Design review: a minibinder against a flavin reductase like domain

A loop tryptophan is the most distinctive residue of this site on the target, a flavin reductase like domain-containing protein. Nearby loops supply an arginine and acidic residues, a helix adds histidine, leucine and lysine, and strands contribute tyrosines.

Target sequence: MFKEVKKYNYRIIHPKLVALISSIDDNNRANICTVAWIMPVSIDPPLVAVALQTRHKTTHNILKTKEFVVNIPQIQQKEIVKKCGSISGWEVDKISKFHIKLEDSKKISTPRVSNSVAYLECQLHAYFEAGDHYIITGKIIHAEADSRYFKNMWEDEPPLLFHFGSDIYGIIKRL

Starting minibinder, 69 residues: HRVYRTREEIRAALYALNRRLKRLLRDGDATERDKRALTLVGKGMVKLEVEDNEDRARAYLNQAEEALQ

Co-folded model of the target and the binder:
């Protein structure tokens, strides 16, 4: 039986893969933001898109510095994921408060979140206003993944988090 | 009020609203008006700081202030 969905209708596209977006400001201070509104959008050049609220510090950092990292967290990092906010969540100084460990990226100045299972080091490609968000595209100039879990694709039971909505998360298993 | 503000006055006002409204949001005290204003402040800051477009930044600032009335 079908029923009209008025509130939170965009969550029909969930569950979505969770990522942590790292960025830096003009003073080289790092910021980490949890996102689920991310997708690949081009093969050649290799582009990803992320939707970020106009008010987020992450948005302003990326548009100013023109770089960001997509960090793919593992299941054990669920608490960092929850605390680093959501599309409707809070912005705070998360790195100091939650003891988030950072490491250098290979190709850009923006640091990576240690213990992630994959990284996309991105250079800003373009951005567009979309209501209360910017759609931001990034060119993937470097990518790494933990070869225990990813070769050409993720293994059968990858250590990935998926977001359903609110603070509800899940996992995935290949058919 | 429709006083023509300088670039520095626009920047100061946007950053002050940003700090105040983000504090309200962080503390769980933000109203729907506050959230709408913060969206507009975010757009204004991008227009000013990234695109160097003072006129559009001023327009977004004015809209944010109106949303808070």
């Amino acid at each position: 039986m079908f029923k009209e969905v008025k509130k939170y209708n965009y969550r029909i596209i969930h569950p979505k893969l969770v990522a942590l977006i790292s960025s830096i400001d003009d003073n080289n201070r790092a910021n980490i933001c949890t996102v689920a509104w991310i997708m690949p959008v081009s093969i050649d050049p290799p582009l990803v898109a992320v939707a970020l609220q106009t008010r987020h510090k992450t948005t302003h950092n990326i548009l100013k510095t023109k770089e960001f990292v997509v960090n793919i967290p593992q299941i054990q990092q669920k608490e960092i994921v929850k605390k680093c906010g959501s599309i409707s969540g809070w912005e705070v100084d998360k790195i100091s408060k939650f003891h988030i460990k950072l490491e250098d990226s290979k190709k850009i100045s923006t640091p990576r979140v240690s213990n992630s299972v994959a990284y996309l080091e991105c250079q800003l490609h373009a951005y567009f206003e979309a209501g209360d968000h910017y759609i931001i595209t990034g060119k993937i100039i470097h990518a790494e993944a933990d070869s225990r879990y990813f070769k050409n694709m993720w293994e059968d039971e990858p250590p990935l988090l998926f977001h359903f909505g609110s603070d509800i998360y899940g996992i995935i298993k290949r058919l | 009020h429709r006083v023509y503000r300088t670039r520095e006055e626009i920047r100061a006002a946007l950053y002050a609203l940003n700090r105040r409204l983000k504090r309200l949001l962080r503390d769980g005290d933000a109203t729907e008006r506050d959230k709408r204003a913060l969206t507009l402040v975010g757009k204004g800051m991008v227009k000013l700081e990234v695109e160097d477009n003072e006129d559009r930044a001023r327009a977004y600032l004015n809209q944010a202030e109106e949303a808070l009335q």

All structures and binding effects described here are computed predictions, not laboratory measurements. Each variant makes replacements in the template, meaning the best binder design so far.

1. Lys22 to Glu, in the binder's first helix, is predicted to strengthen binding. The lysine hydrogen-bonds to the backbone of target Arg55, whereas glutamate forms a salt bridge with that arginine, hydrogen-bonds to target Ser88 and rests against target Trp90. Binder Met45 also gains contact with the tryptophan. Exchanging like charges for opposite ones plausibly helps, and Glu22 enters the template.

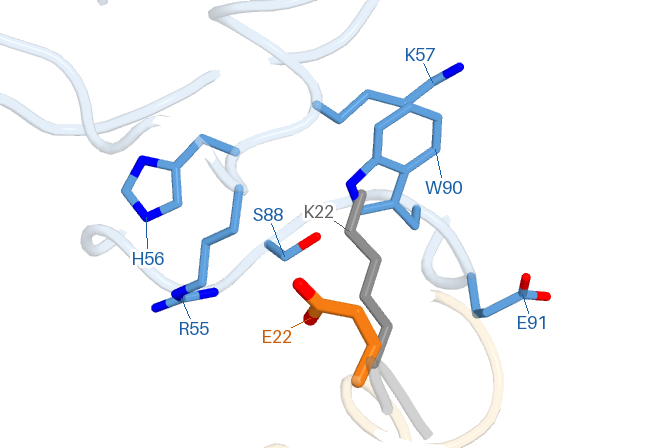
Lys22 to Glu near target Arg55, Ser88 and Trp90, with the old side chain gray, the new one orange and target residues blue. The close-ups each come from a single predicted structure, whose polar contacts are dashed; some don't hold up in repeat predictions, and the text doesn't count them.

2. Glu22 to Asp with Thr39 to Arg scores far below the template. No reliable complex emerges. The shorter aspartate may not reach the glutamate's partners, while arginine may crowd the spot where Thr39, on the binder's second helix, meets target Thr54 and Asp132. Either could be responsible.

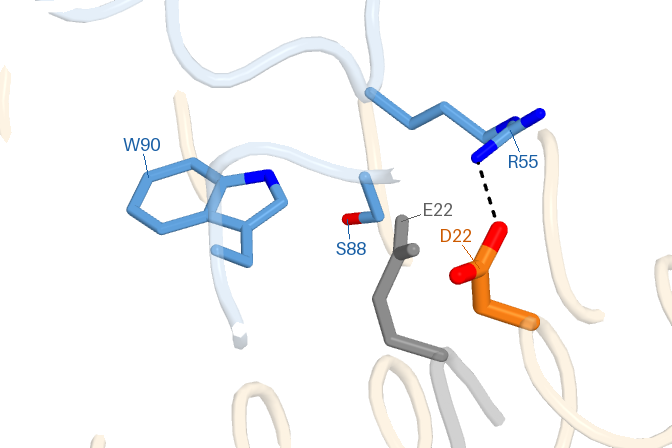
Glu22 to Asp, with target Arg55, Ser88 and Trp90.

3. Gly42 to Leu is predicted to weaken binding greatly. This second-helix glycine only grazes target Thr54, Arg55 and His60, yet with leucine the binder cannot be placed with confidence. The helix probably lies too close to the target here to admit a large side chain.

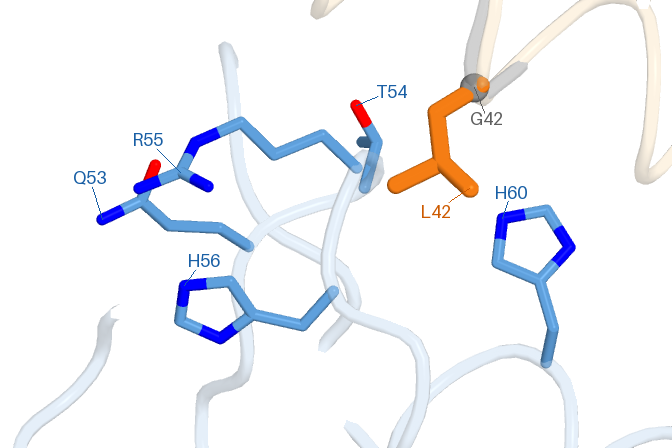
Gly42 to Leu, laid onto the template's pose beside target Thr54, Arg55 and His60.

4. Leu25 to Val plus Glu51 to Ala makes a far poorer predicted binder. In the template, Leu25 leans on target Arg55 and Glu51 hydrogen-bonds to target Tyr127; the variant has no dependable binding arrangement. Valine is shorter and less suited to helices, and alanine cannot make that hydrogen bond, but their effects are not separable.

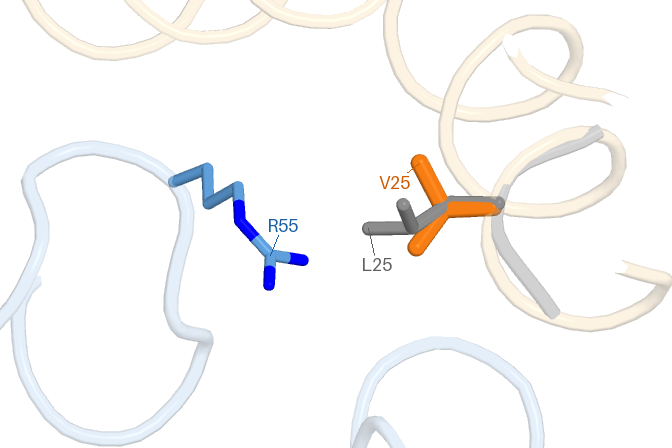
Leu25 to Val beside target Arg55.

5. Leu25 to Gln scores about level with the template and is not kept. Glutamine lies against target Arg55 as leucine does, suggesting that this first-helix contact does not require a strictly hydrophobic side chain.

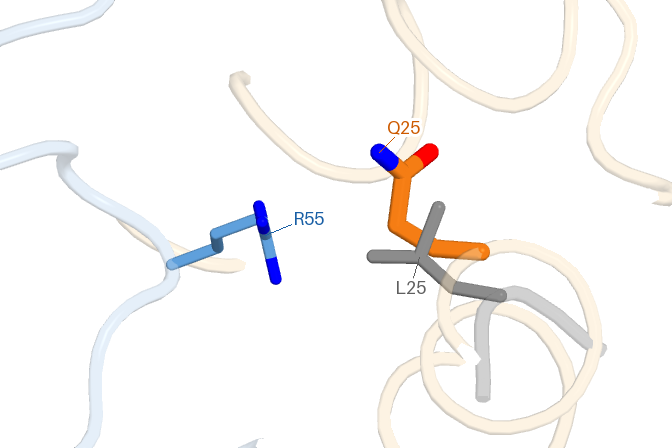
Leu25 to Gln beside target Arg55.

6. Glu49 to Asp, in the second helix, outperforms the template in silico. Glutamate's salt bridge with target Lys64 gives way to a backbone hydrogen bond with that residue, and aspartate both touches and hydrogen-bonds to target His60. The shorter acid seems to fit the target helix more snugly. Asp49 is carried forward with Glu22.

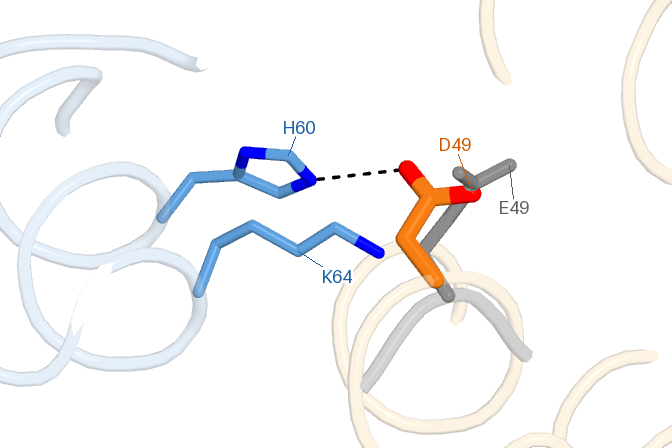
Glu49 to Asp, with target His60 and Lys64.

7. Val46 to Tyr with Val50 to Ile is predicted to diminish binding sharply. Both second-helix valines contact target Leu63, with Val46 also meeting target Tyr134 and Val50 target Lys64. The variant yields no convincing complex. This largely nonpolar patch may lack room for added bulk, though neither replacement is tested alone.

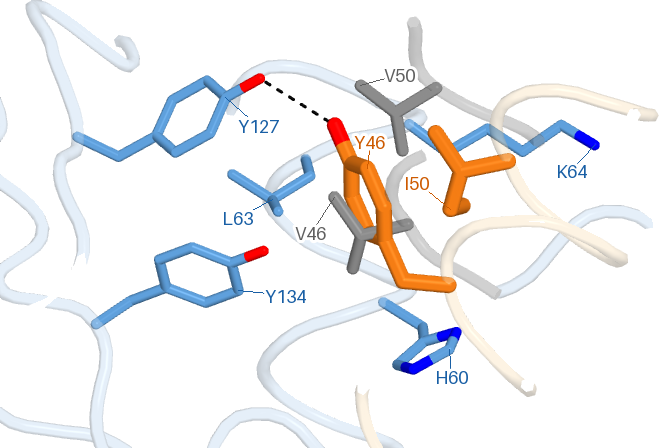
Val46 to Tyr and Val50 to Ile, with target Leu63, Lys64 and Tyr134.

8. Tyr15 to Thr with Val46 to Leu underperforms the template by a wide margin in silico. Binder position 15 loses its faint contact with target His60 and Trp90. Leu46 keeps target Tyr134 but trades target Leu63 for Thr54, Thr59 and His60. Elsewhere, binder Arg26 gains a salt bridge to target Glu91, and binder Tyr60 loses its hydrogen bond to target Glu129. Either the altered packing or the missing aromatic ring could explain the drop.

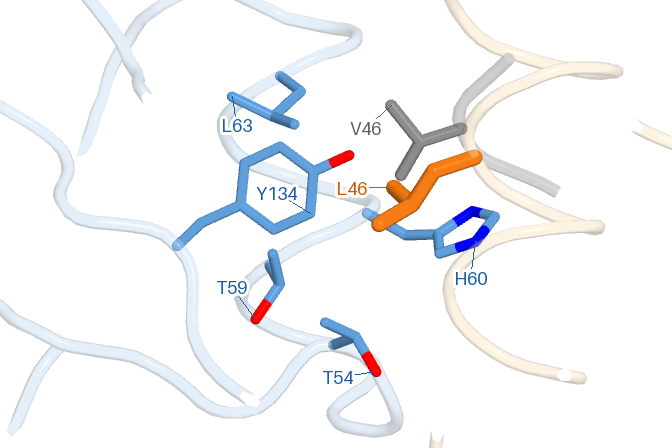
Val46 to Leu among target Thr54, Thr59, His60, Leu63 and Tyr134.

9. Glu22 to Thr with Leu38 to Tyr leaves predicted binding about the same. Thr22 gives up the glutamate's contacts and touches target Glu91, which also pairs with binder Arg26. Tyr38 stays against target Arg55, binder Leu25 loses that contact, and binder Met45 reaches target His60. Gains may offset losses, and the template stands.

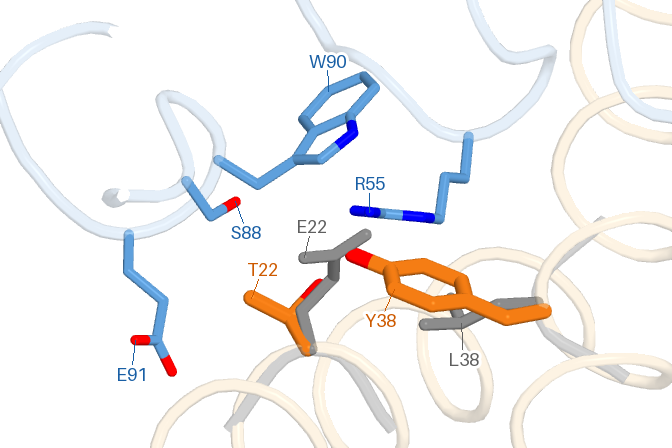
Glu22 to Thr and Leu38 to Tyr, with target Arg55, Ser88, Trp90 and Glu91.

10. Met45 to Leu scores on a par with the template and is not adopted. Both side chains reach from the second helix to target Trp90, whose broad ring appears to accept either hydrophobic partner.

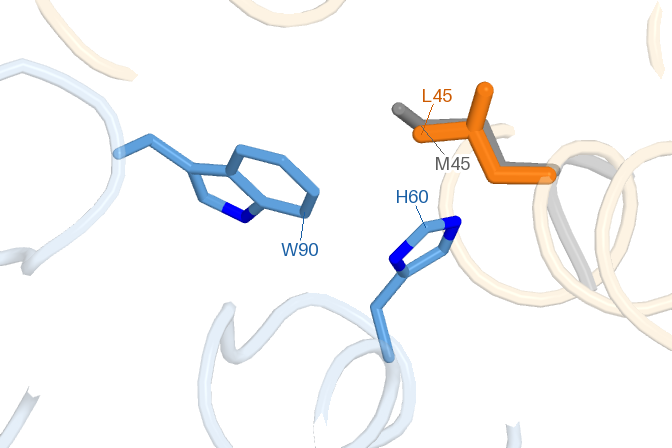
Met45 to Leu near target His60 and Trp90.

11. Asn18 to Ile with Met45 to Leu gives a comparable predicted binder. Both positions keep contact with target Trp90, and Ile18, on the first helix, adds target Arg55. Binder Glu22 settles against target Ser88, while binder Tyr60 loses its hydrogen bond to target Glu129. The extra packing brings no net gain, so the template is unchanged.

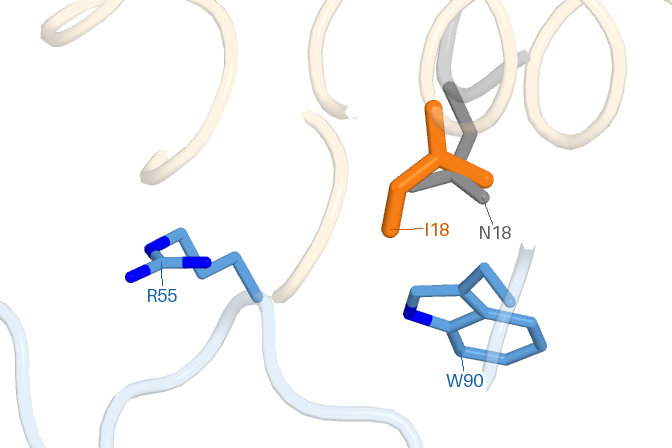
Asn18 to Ile, with target Arg55 and Trp90.

12. Arg19 to Gln makes little difference to predicted binding and is set aside. Either residue only brushes target Glu91, consistent with a peripheral position. A salt bridge appears between binder Arg26 and that glutamate without evident benefit.

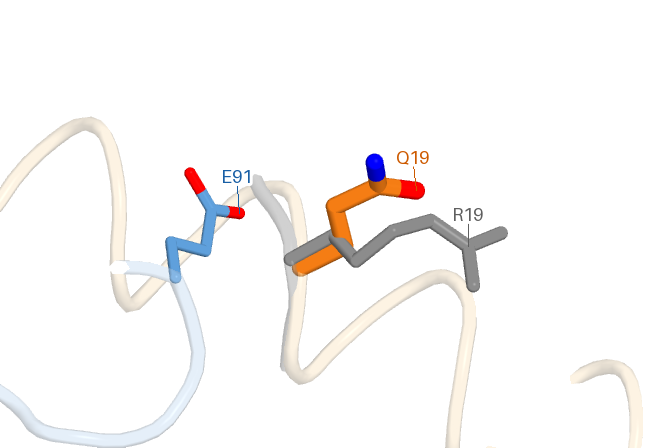
Arg19 to Gln beside target Glu91.

13. Val50 to Glu scores far below the template. Valine sits against target Leu63 and Lys64, whereas glutamate leaves the binder without a credible placement. Despite the lysine's positive charge, this position probably needs nonpolar packing, and burying a carboxylate would be costly.

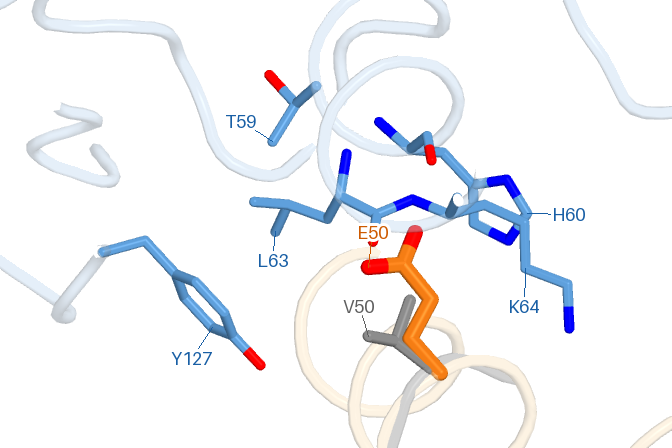
Val50 to Glu, laid onto the template's pose near target Leu63, Lys64 and Tyr127.

14. Gly42 to Leu with Met45 to Trp is a much poorer predicted binder. No trustworthy complex is obtained. Leu42 has this effect alone in variant 3, so crowding near target Thr54 and Arg55 could suffice. Whether Trp45 could take over methionine's contact with target Trp90 remains open.

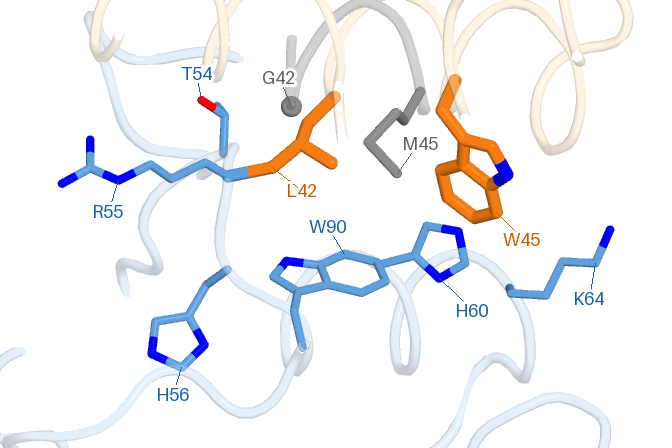
Gly42 to Leu and Met45 to Trp, with target Thr54, Arg55, His60 and Trp90.

15. Thr39 to Phe is predicted to weaken binding severely. Phenylalanine keeps the backbone hydrogen bond to target Thr54 and the contact with target Asp132, and adds target Gln53 and Arg55. Binder Arg26 also pairs with target Glu91. These contacts do not explain the loss, although a large nonpolar ring may suit such polar surroundings poorly.

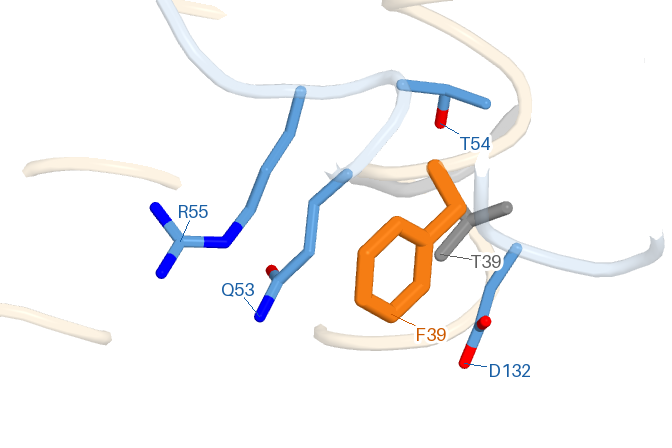
Thr39 to Phe among target Gln53, Thr54, Arg55 and Asp132.

16. Asn18 to Ile with Leu38 to Ala is predicted to boost binding, and both are kept. Ile18 again adds target Arg55 to its contact with target Trp90, and Ala38 still touches the arginine. Binder Tyr15, Arg19 and Glu22 gain packing against target Trp90, Glu91 and Ser88 respectively, while binder Tyr60 loses its hydrogen bond to target Glu129. Since Ile18 brings no gain in variant 11, Ala38 or the combination is the likely cause, perhaps by letting the helices sit closer around the arginine.

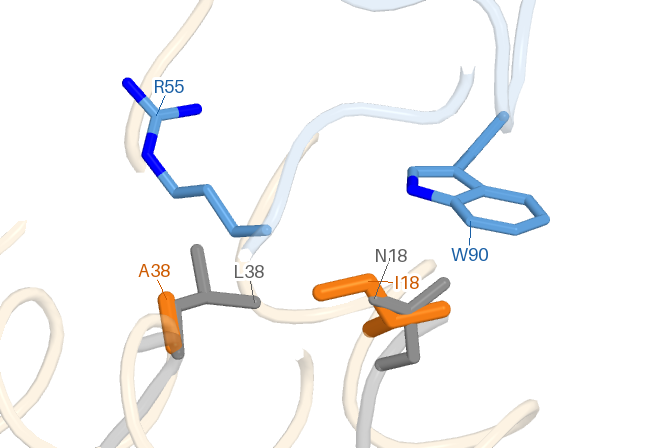
Asn18 to Ile and Leu38 to Ala, with target Arg55 and Trp90.

The best design is variant 16, which carries Ile18, Glu22, Ala38 and Asp49. It scores far above the starting design, and its interface is predicted with confidence.

Final sequence: HRVYRTREEIRAALYALIRRLERLLRDGDATERDKRAATLVGKGMVKLDVEDNEDRARAYLNQAEEALQ

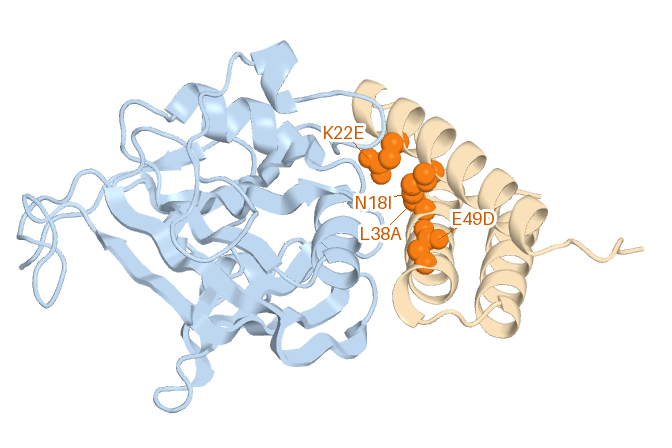
The final complex, with the target pale blue, the binder pale orange and side chains that differ from the start as orange spheres.

The predictions favor a first helix that engages the target's Arg55 and Trp90 loops. Binder Glu22 supplies the arginine's countercharge, although threonine is tolerated there alongside Tyr38. Ile18 spans both target residues and is favored together with a small Ala38 on the second helix. Binder position 25 accepts leucine or glutamine. In the final model, binder Tyr15 also hydrogen-bonds to target His60, and binder Arg23 pairs with target Glu91.

Along the second helix, the predictions favor compact residues: Thr39 and Gly42 by target Thr54, Val46 and Val50 on target Leu63, and the short acid Asp49 at target His60. Methionine or leucine at binder position 45 covers target Trp90. Binder Lys43 and Glu51 make polar links to target Glu129 and Tyr127, though their individual worth is untested. The clearest things to avoid are bulk at binder positions 39 and 42, an acid at 50 and lysine at 22. Enlarging Val46 also looks risky, on the evidence of paired replacements only.